# Reading the interface of a minibinder against a DUF4365 protein

The target, a DUF4365 domain-containing protein from Acinetobacter: MIVKIYHITNISMEMDENQKKEQFSKAFVCAVSAQSGLRADPITVDDDSIDLIIRGRNFTGIFRNPQIDIQLKCTSSDNGDKDYLTFVLPIKNYNDLRGTNLSTPRYLFVLVVPNNCKDWLTHENEFSTIKHCCYYYSLIDHPETTNKTNITLRIPRTQKLTSESMIKLLEDASNGLTIGLRS

The starting minibinder, 68 residues long: SLMEKYIKDFDRKINEVVELIKKLGKEKTHERYNELRREVLKLLRKANEEDKKKLYKIWAKVRIERAQ

Co-folded model of the target and the binder:
């Protein structure tokens, strides 16, 4: 008789930092979605590098119930400059998010958090604060690449994810549009 | 105005690609469609609210045709 021992998976008393980042960033996007009146649905099978689906209803474009597909990343490394967040994306995610032949708009969301987990969410007498910002980025006009491991993106810091900008992404989707590379 | 000229020119381009899609199908017109997608996004950034409504109406013509 063979007894299955899931020692590593069953002994974990705490999530590791990457697991914490994954759960925290999903919670952040769900909060923004709720504030926006949009529905965020997590994906349990990540075949296409999609972690969340955001759905709208009763939009005025030609698609009244638009949807966008989200690859969600969370980093404590706030690299780049005042105008751009520099982010290194695995090639599998790049290949799954890029291109003009996708039926549903796809976006990369990157939440930047402080190095110390205790600073991600602070609790005050009258309010709570989440740090820092989440940024959105479309790879629709990005080309194929010969890179084998990863690719570096420069994400405009003007593309902050807020309730207003998330609604805008769904409005674009309802009109059959994805925000492209060019500004 | 200059924006009115751009909107009129864009409408002409959209009508042309709608006819091409009808004749050749969406696969053979894919590059032209994406050129116009990028153009409408540039125009929408510059347009006032009234002109945005015009642009969305024009753009809808090609989106409806591609959905067929």

The site is made mostly of target loops. From binder helix 2, H30 and N34 meet target T100, R37 and R38 form salt bridges with target D141, L41 rests on target L177, and R45 reaches target R182 and S183. From binder helix 3, Y56 and W59 meet the target's helical N175, while R63 lies against target I62, F63 and G176.

All the structures and binding effects here are computed, not measured. Each trial mutates the current lead, the best design so far, and is compared with it.

## Trial 1: V40→Y

Does V40→Y make a tighter or a looser binder than the starting design?

Result: Far looser, by prediction. Binder V40, on helix 2, only grazes target L177, and the variant cannot be placed reliably on the target. A tyrosine ring may be too bulky here, and valine stays.

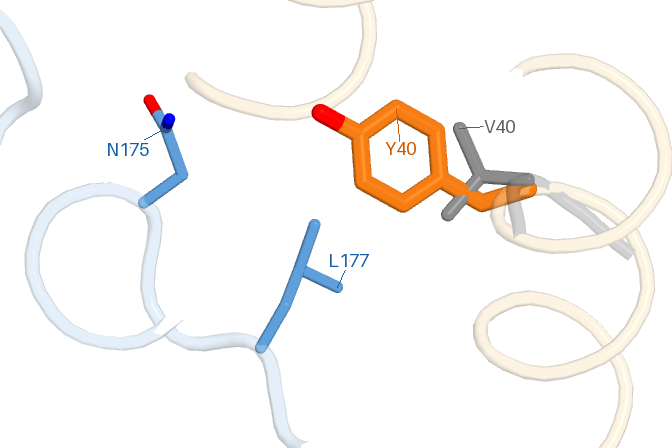
V40→Y laid onto the earlier design's pose, with the old side chain gray, the new one orange, and target N175 and L177 blue. Throughout, dashed lines are the polar contacts of just the one model drawn; the text goes by what most predictions agree on, which may be fewer bonds.

## Trial 2: L41→F/Y56→F

Is L41→F/Y56→F a good idea or a bad one for binding?

Result: A bad one; predicted binding drops steeply. In the current lead, binder L41 touches target L177 and binder Y56 touches target N175. The variant's position is uncertain, so we cannot tell whether the added ring or the missing hydroxyl matters more. Neither mutation is kept.

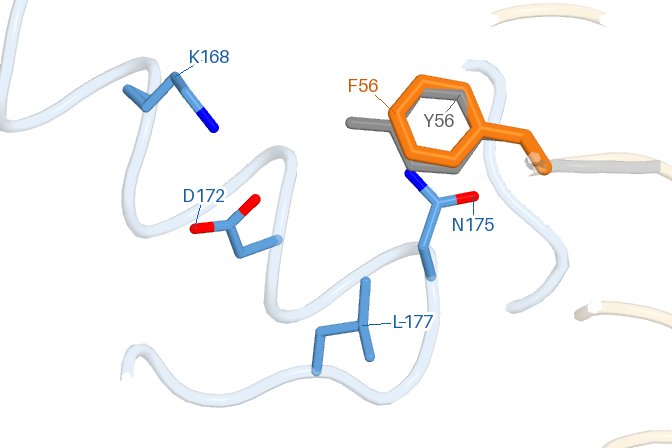
Y56→F laid onto the earlier design's pose, near target K168, D172, N175 and L177.

## Trial 3: A60→V/I64→F

Does the A60→V/I64→F variant gain or lose affinity?

Result: It loses predicted affinity and is set aside. Both original helix 3 residues just brush target I62. Larger side chains might seem a way to close the gap, but no dependable bound arrangement emerges. Crowding is one possible cause.

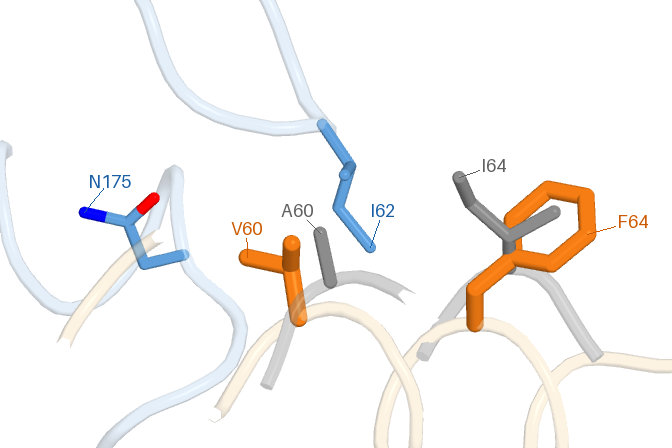
A60→V/I64→F beside target I62 and N175.

## Trial 4: L41→I/Y56→L

Is L41→I/Y56→L deleterious to binding?

Result: No, it is predicted to be advantageous, and it becomes the current lead. Binder residue 41 trades target L177 for I179 and L181, while binder L56 keeps the contact with target N175. Isoleucine branches closer to the backbone than leucine and may fit this hydrophobic loop better, though the trial cannot divide the credit.

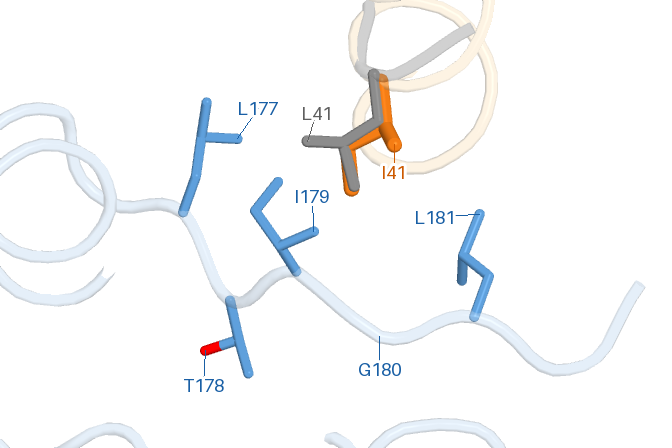
L41→I against the target stretch from L177 to L181.

## Trial 5: R37→A/K54→E

Relative to the current lead, is R37→A/K54→E tighter or looser?

Result: Much looser in the model, so both mutations are dropped. Binder R37 lies against target I140 and pairs with target D141, whereas binder K54, on helix 3, has no lasting target contact. The variant finds no convincing placement. Losing the salt bridge is the likelier cause, but the charge reversal at 54 may contribute.

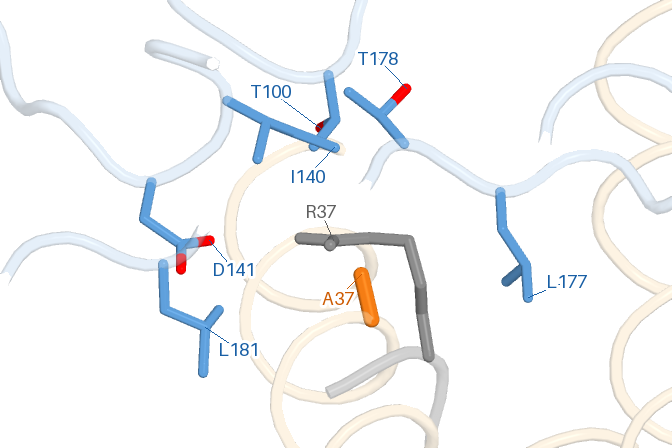
R37→A with target residues including T100, I140 and D141.

## Trial 6: Y33→R

What about Y33→R: good idea or bad?

Result: Bad; computed binding falls sharply, and tyrosine stays. Binder Y33, on helix 2, only skims target G176, and where the variant sits is unresolved. So light a contact does not explain so large a loss.

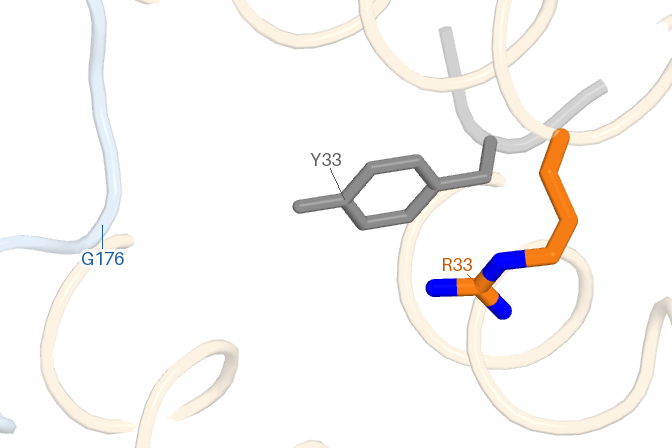
Y33→R laid onto the earlier design's pose, near target G176.

## Trial 7: N34→L

Would you expect N34→L to gain or lose affinity?

Result: It loses a great deal of predicted affinity and is not kept. Binder N34 sits against target T100; with leucine, the complex is no longer well defined. The two side chains are similar in size, which suggests that the polar amide matters beside the threonine.

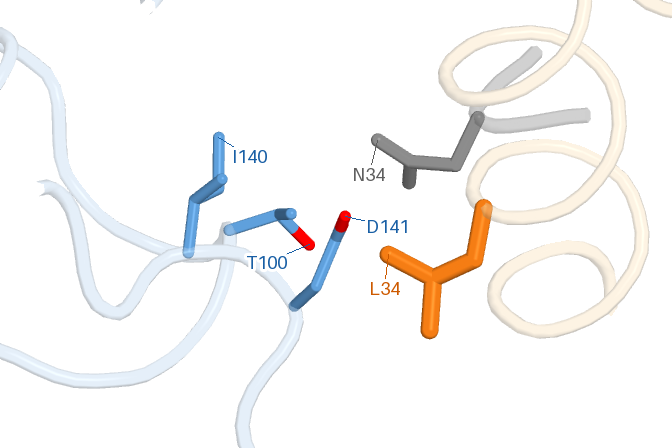
N34→L near target T100, I140 and D141.

## Trial 8: N34→Q/R37→H

Does N34→Q/R37→H harm binding?

Result: Yes, severely, according to the prediction, and the current lead stands. Binder N34 normally meets target T100, and binder R37 meets target I140 and D141; their replacements cannot be located with confidence. Glutamine adds a carbon, while histidine is shorter than arginine and mostly uncharged. Either could spoil the fit.

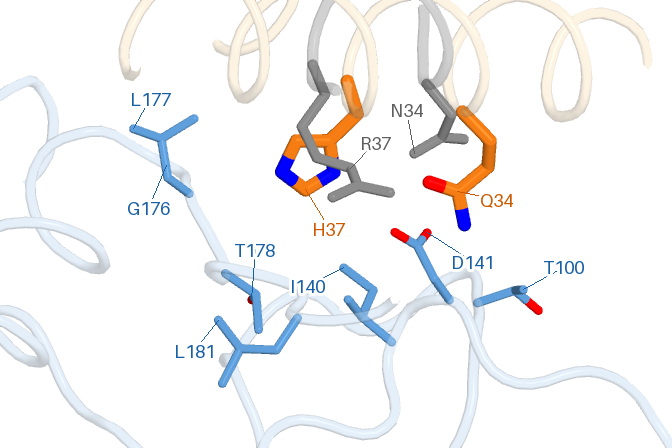
N34→Q/R37→H with target residues including T100, I140 and D141.

## Trial 9: R37→M/R45→L

Is R37→M/R45→L a tighter or a looser binder than the current lead?

Result: Far looser, as modelled, with no trustworthy bound position, so neither mutation is kept. Methionine could mimic binder R37's nonpolar contact with target I140 but cannot form its salt bridge to D141. Binder R45 only grazes target L181 in this lead, so suspicion falls mainly on position 37.

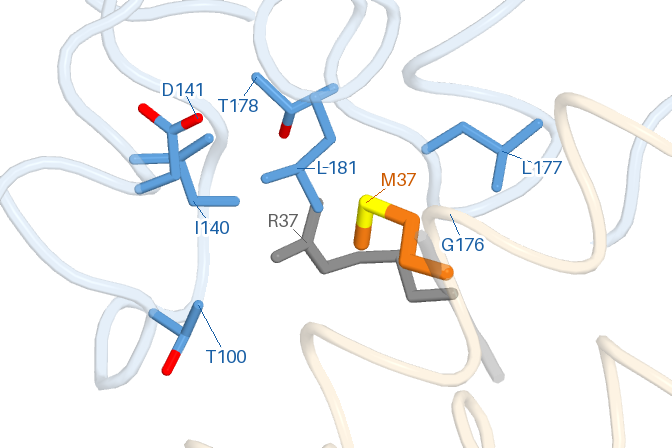
R37→M with target residues including I140, D141 and L177.

## Trial 10: H30→R/R63→V

Is H30→R/R63→V a good move or a bad one?

Result: A good one; predicted affinity rises, and both mutations join the current lead. Binder residue 30 gives up its hydrogen bond and packing with target T100 to lie against N101, and binder N34 gains a hydrogen bond to T100. Binder V63 keeps target I62 and F63 but lets go of G176. Valine plausibly suits that hydrophobic pair better than a charged arginine, although neither mutation is tested alone.

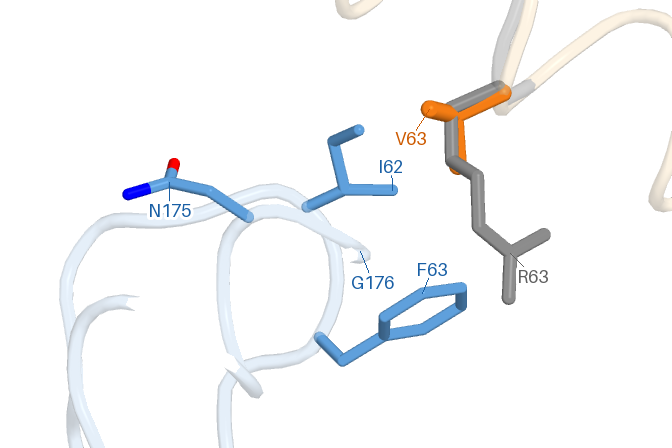
Binder R63→V beside target I62, F63, N175 and G176.

## Trial 11: L56→Y

Does L56→Y gain or lose affinity for the target?

Result: It loses affinity in the calculation, so leucine stays. Both binder side chains rest on target N175, and the contacts do not explain the difference. Still, reversing half of trial 4 isolates this position: in the current lead, the smaller aliphatic residue is preferred to tyrosine.

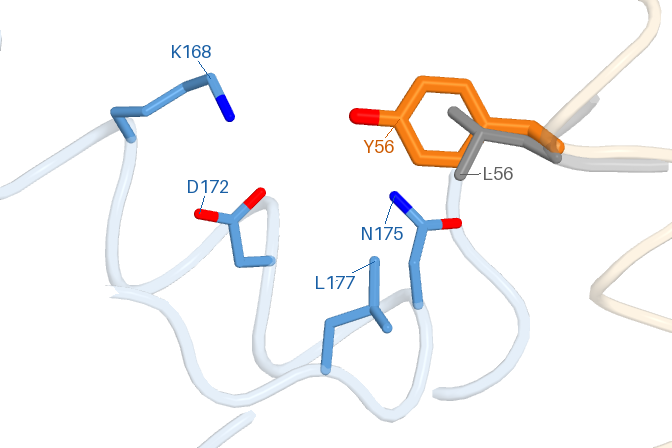
L56→Y near target K168, D172, N175 and L177.

## Trial 12: N34→Y

Is N34→Y deleterious to binding?

Result: Yes, the predicted loss is large, and asparagine stays. Like N34, binder Y34 touches and hydrogen-bonds to target T100, and it adds a bond to that residue's backbone. Binder R37 also gains contact with T100. But binder R30 loses target N101, and binder R38 loses its salt bridge to target D141. The large ring seems to win local contacts at its neighbours' expense.

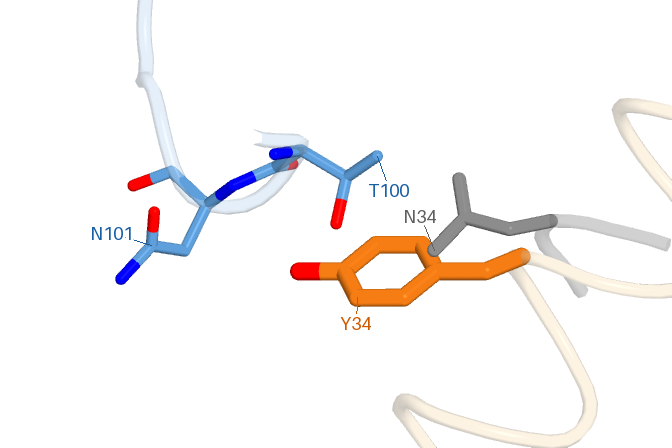
N34→Y beside target T100 and N101.

## Trial 13: V63→N/I64→M

Does V63→N/I64→M tighten or loosen binding?

Result: It loosens predicted binding, and the current lead is retained. Binder V63 covers target I62 and F63, whereas N63 reaches only I62. Binder M64 meets target I62 more fully than I64 does, but binder A60 loses its hold there. A polar amide is probably a poor match for this hydrophobic patch, though methionine may share the blame.

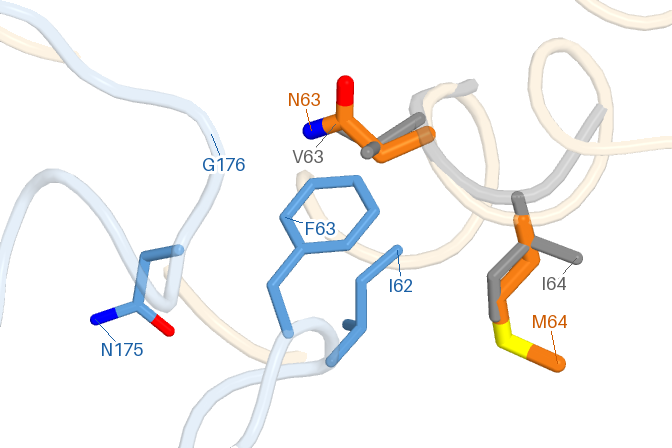
V63→N/I64→M near target I62, F63, N175 and G176.

## Trial 14: R45→F

And R45→F: good idea or bad for binding?

Result: Good; computed affinity rises, and this variant becomes the current lead. In the preceding lead, binder R45 hydrogen-bonds to the backbone of target L181. F45 gives up that bond and settles against target I179 and R182. Burying a ring there may be worth more than a hydrogen bond for which water competes.

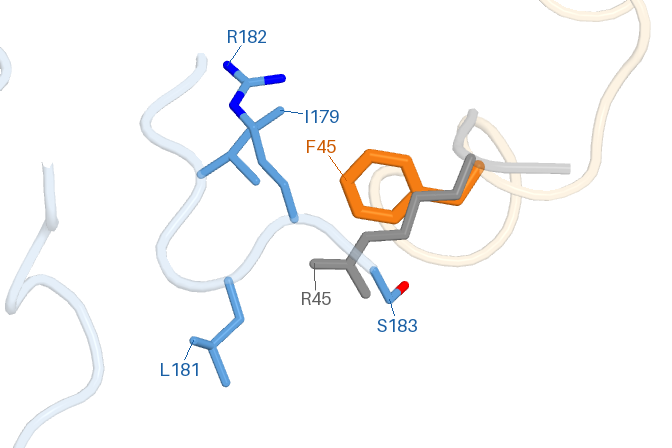
R45→F beside target I179, L181, R182 and S183.

## Trial 15: R37→L/F45→W

Does R37→L/F45→W gain affinity or lose it?

Result: It loses heavily in the prediction and is discarded. With no settled position for the variant, we must reason from the old contacts. Leucine cannot replace binder R37's salt bridge to target D141, and tryptophan may be too large where binder F45 meets target I179 and R182. The two effects cannot be separated.

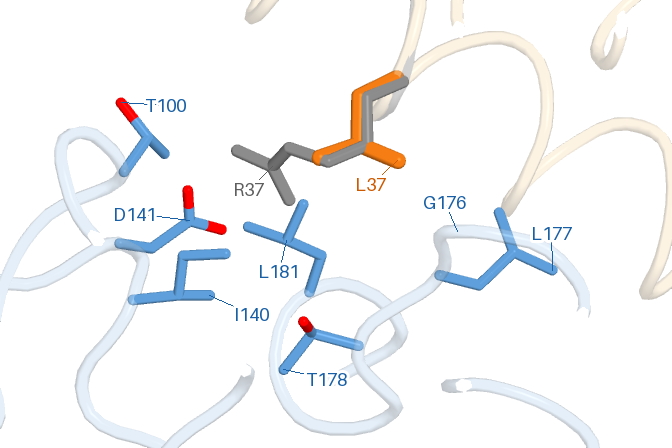
R37→L with target residues including I140, D141 and L177.

## Trial 16: N34→Q/R37→S

Is N34→Q/R37→S harmful to binding?

Result: Yes, it is predicted to be very harmful, and it is not carried forward. Binder Q34 preserves the hydrogen bond and packing with target T100, but binder S37 loses target I140 and D141 and finds no steady replacement. Elsewhere, binder V63 gains target G176 and binder F45 loses target I179. The contacts point mainly to the missing arginine, without clearing glutamine.

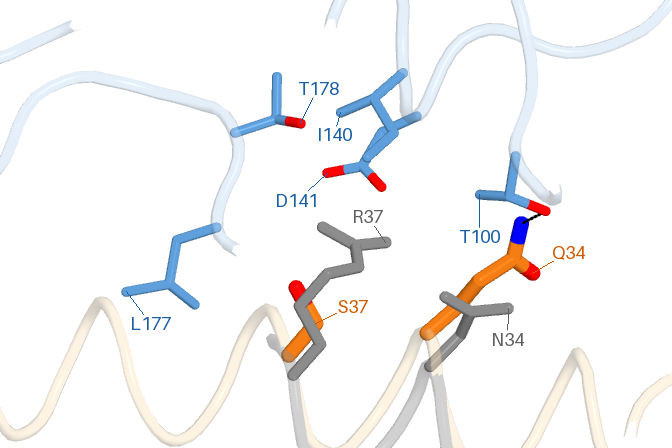
N34→Q/R37→S with target residues including T100, I140 and D141.

## The final design

The best design overall comes from trial 14: SLMEKYIKDFDRKINEVVELIKKLGKEKTRERYNELRREVIKLLFKANEEDKKKLLKIWAKVVIERAQ

It carries H30→R/L41→I/R45→F/Y56→L/R63→V. It is predicted to bind far better than the starting design, and its interface is modelled with confidence.

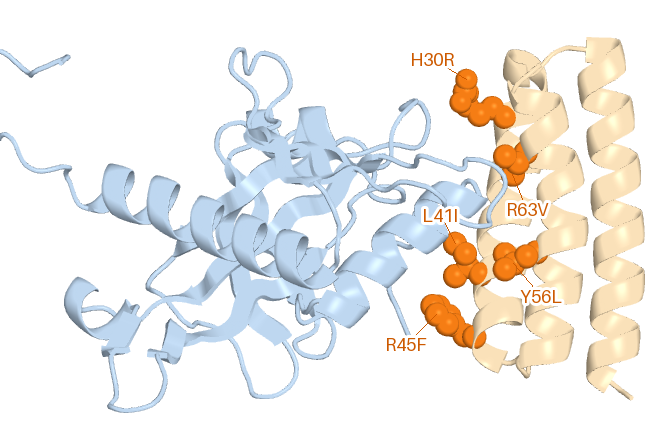
The whole final complex, with the target pale blue, the binder pale orange, and side chains that differ from the start as orange spheres.

## What does this target want from a binder?

The predictions favour a polar cluster on binder helix 2. R37 and R38 both pair with target D141, and R37 also lies along target I140. Every variant that replaces R37 fares far worse, although each carries a second mutation. Binder position 34 favours a compact asparagine, hydrogen-bonded to target T100, over leucine or tyrosine. Nearby, binder R30 meets target N101.

Elsewhere, the predictions favour nonpolar side chains. Binder I41 and F45 share target I179, binder L56 rests on target N175, and binder A60 and V63 cover the target's I62 and F63 patch. F45 and L56 are supported by single mutations, while R30, I41 and V63 arrive only in paired changes. Binder W59, never varied, hydrogen-bonds to the backbone of target N175 and lies against L177.

The predictions argue against removing the charge at binder position 37, and against arginine at 33 or tyrosine at 40. Paired trials also cast doubt on phenylalanine at 41, extra bulk at 60 and 64, and asparagine at 63. What they favour is a side chain that fits its own patch while leaving the salt bridges to target D141 intact.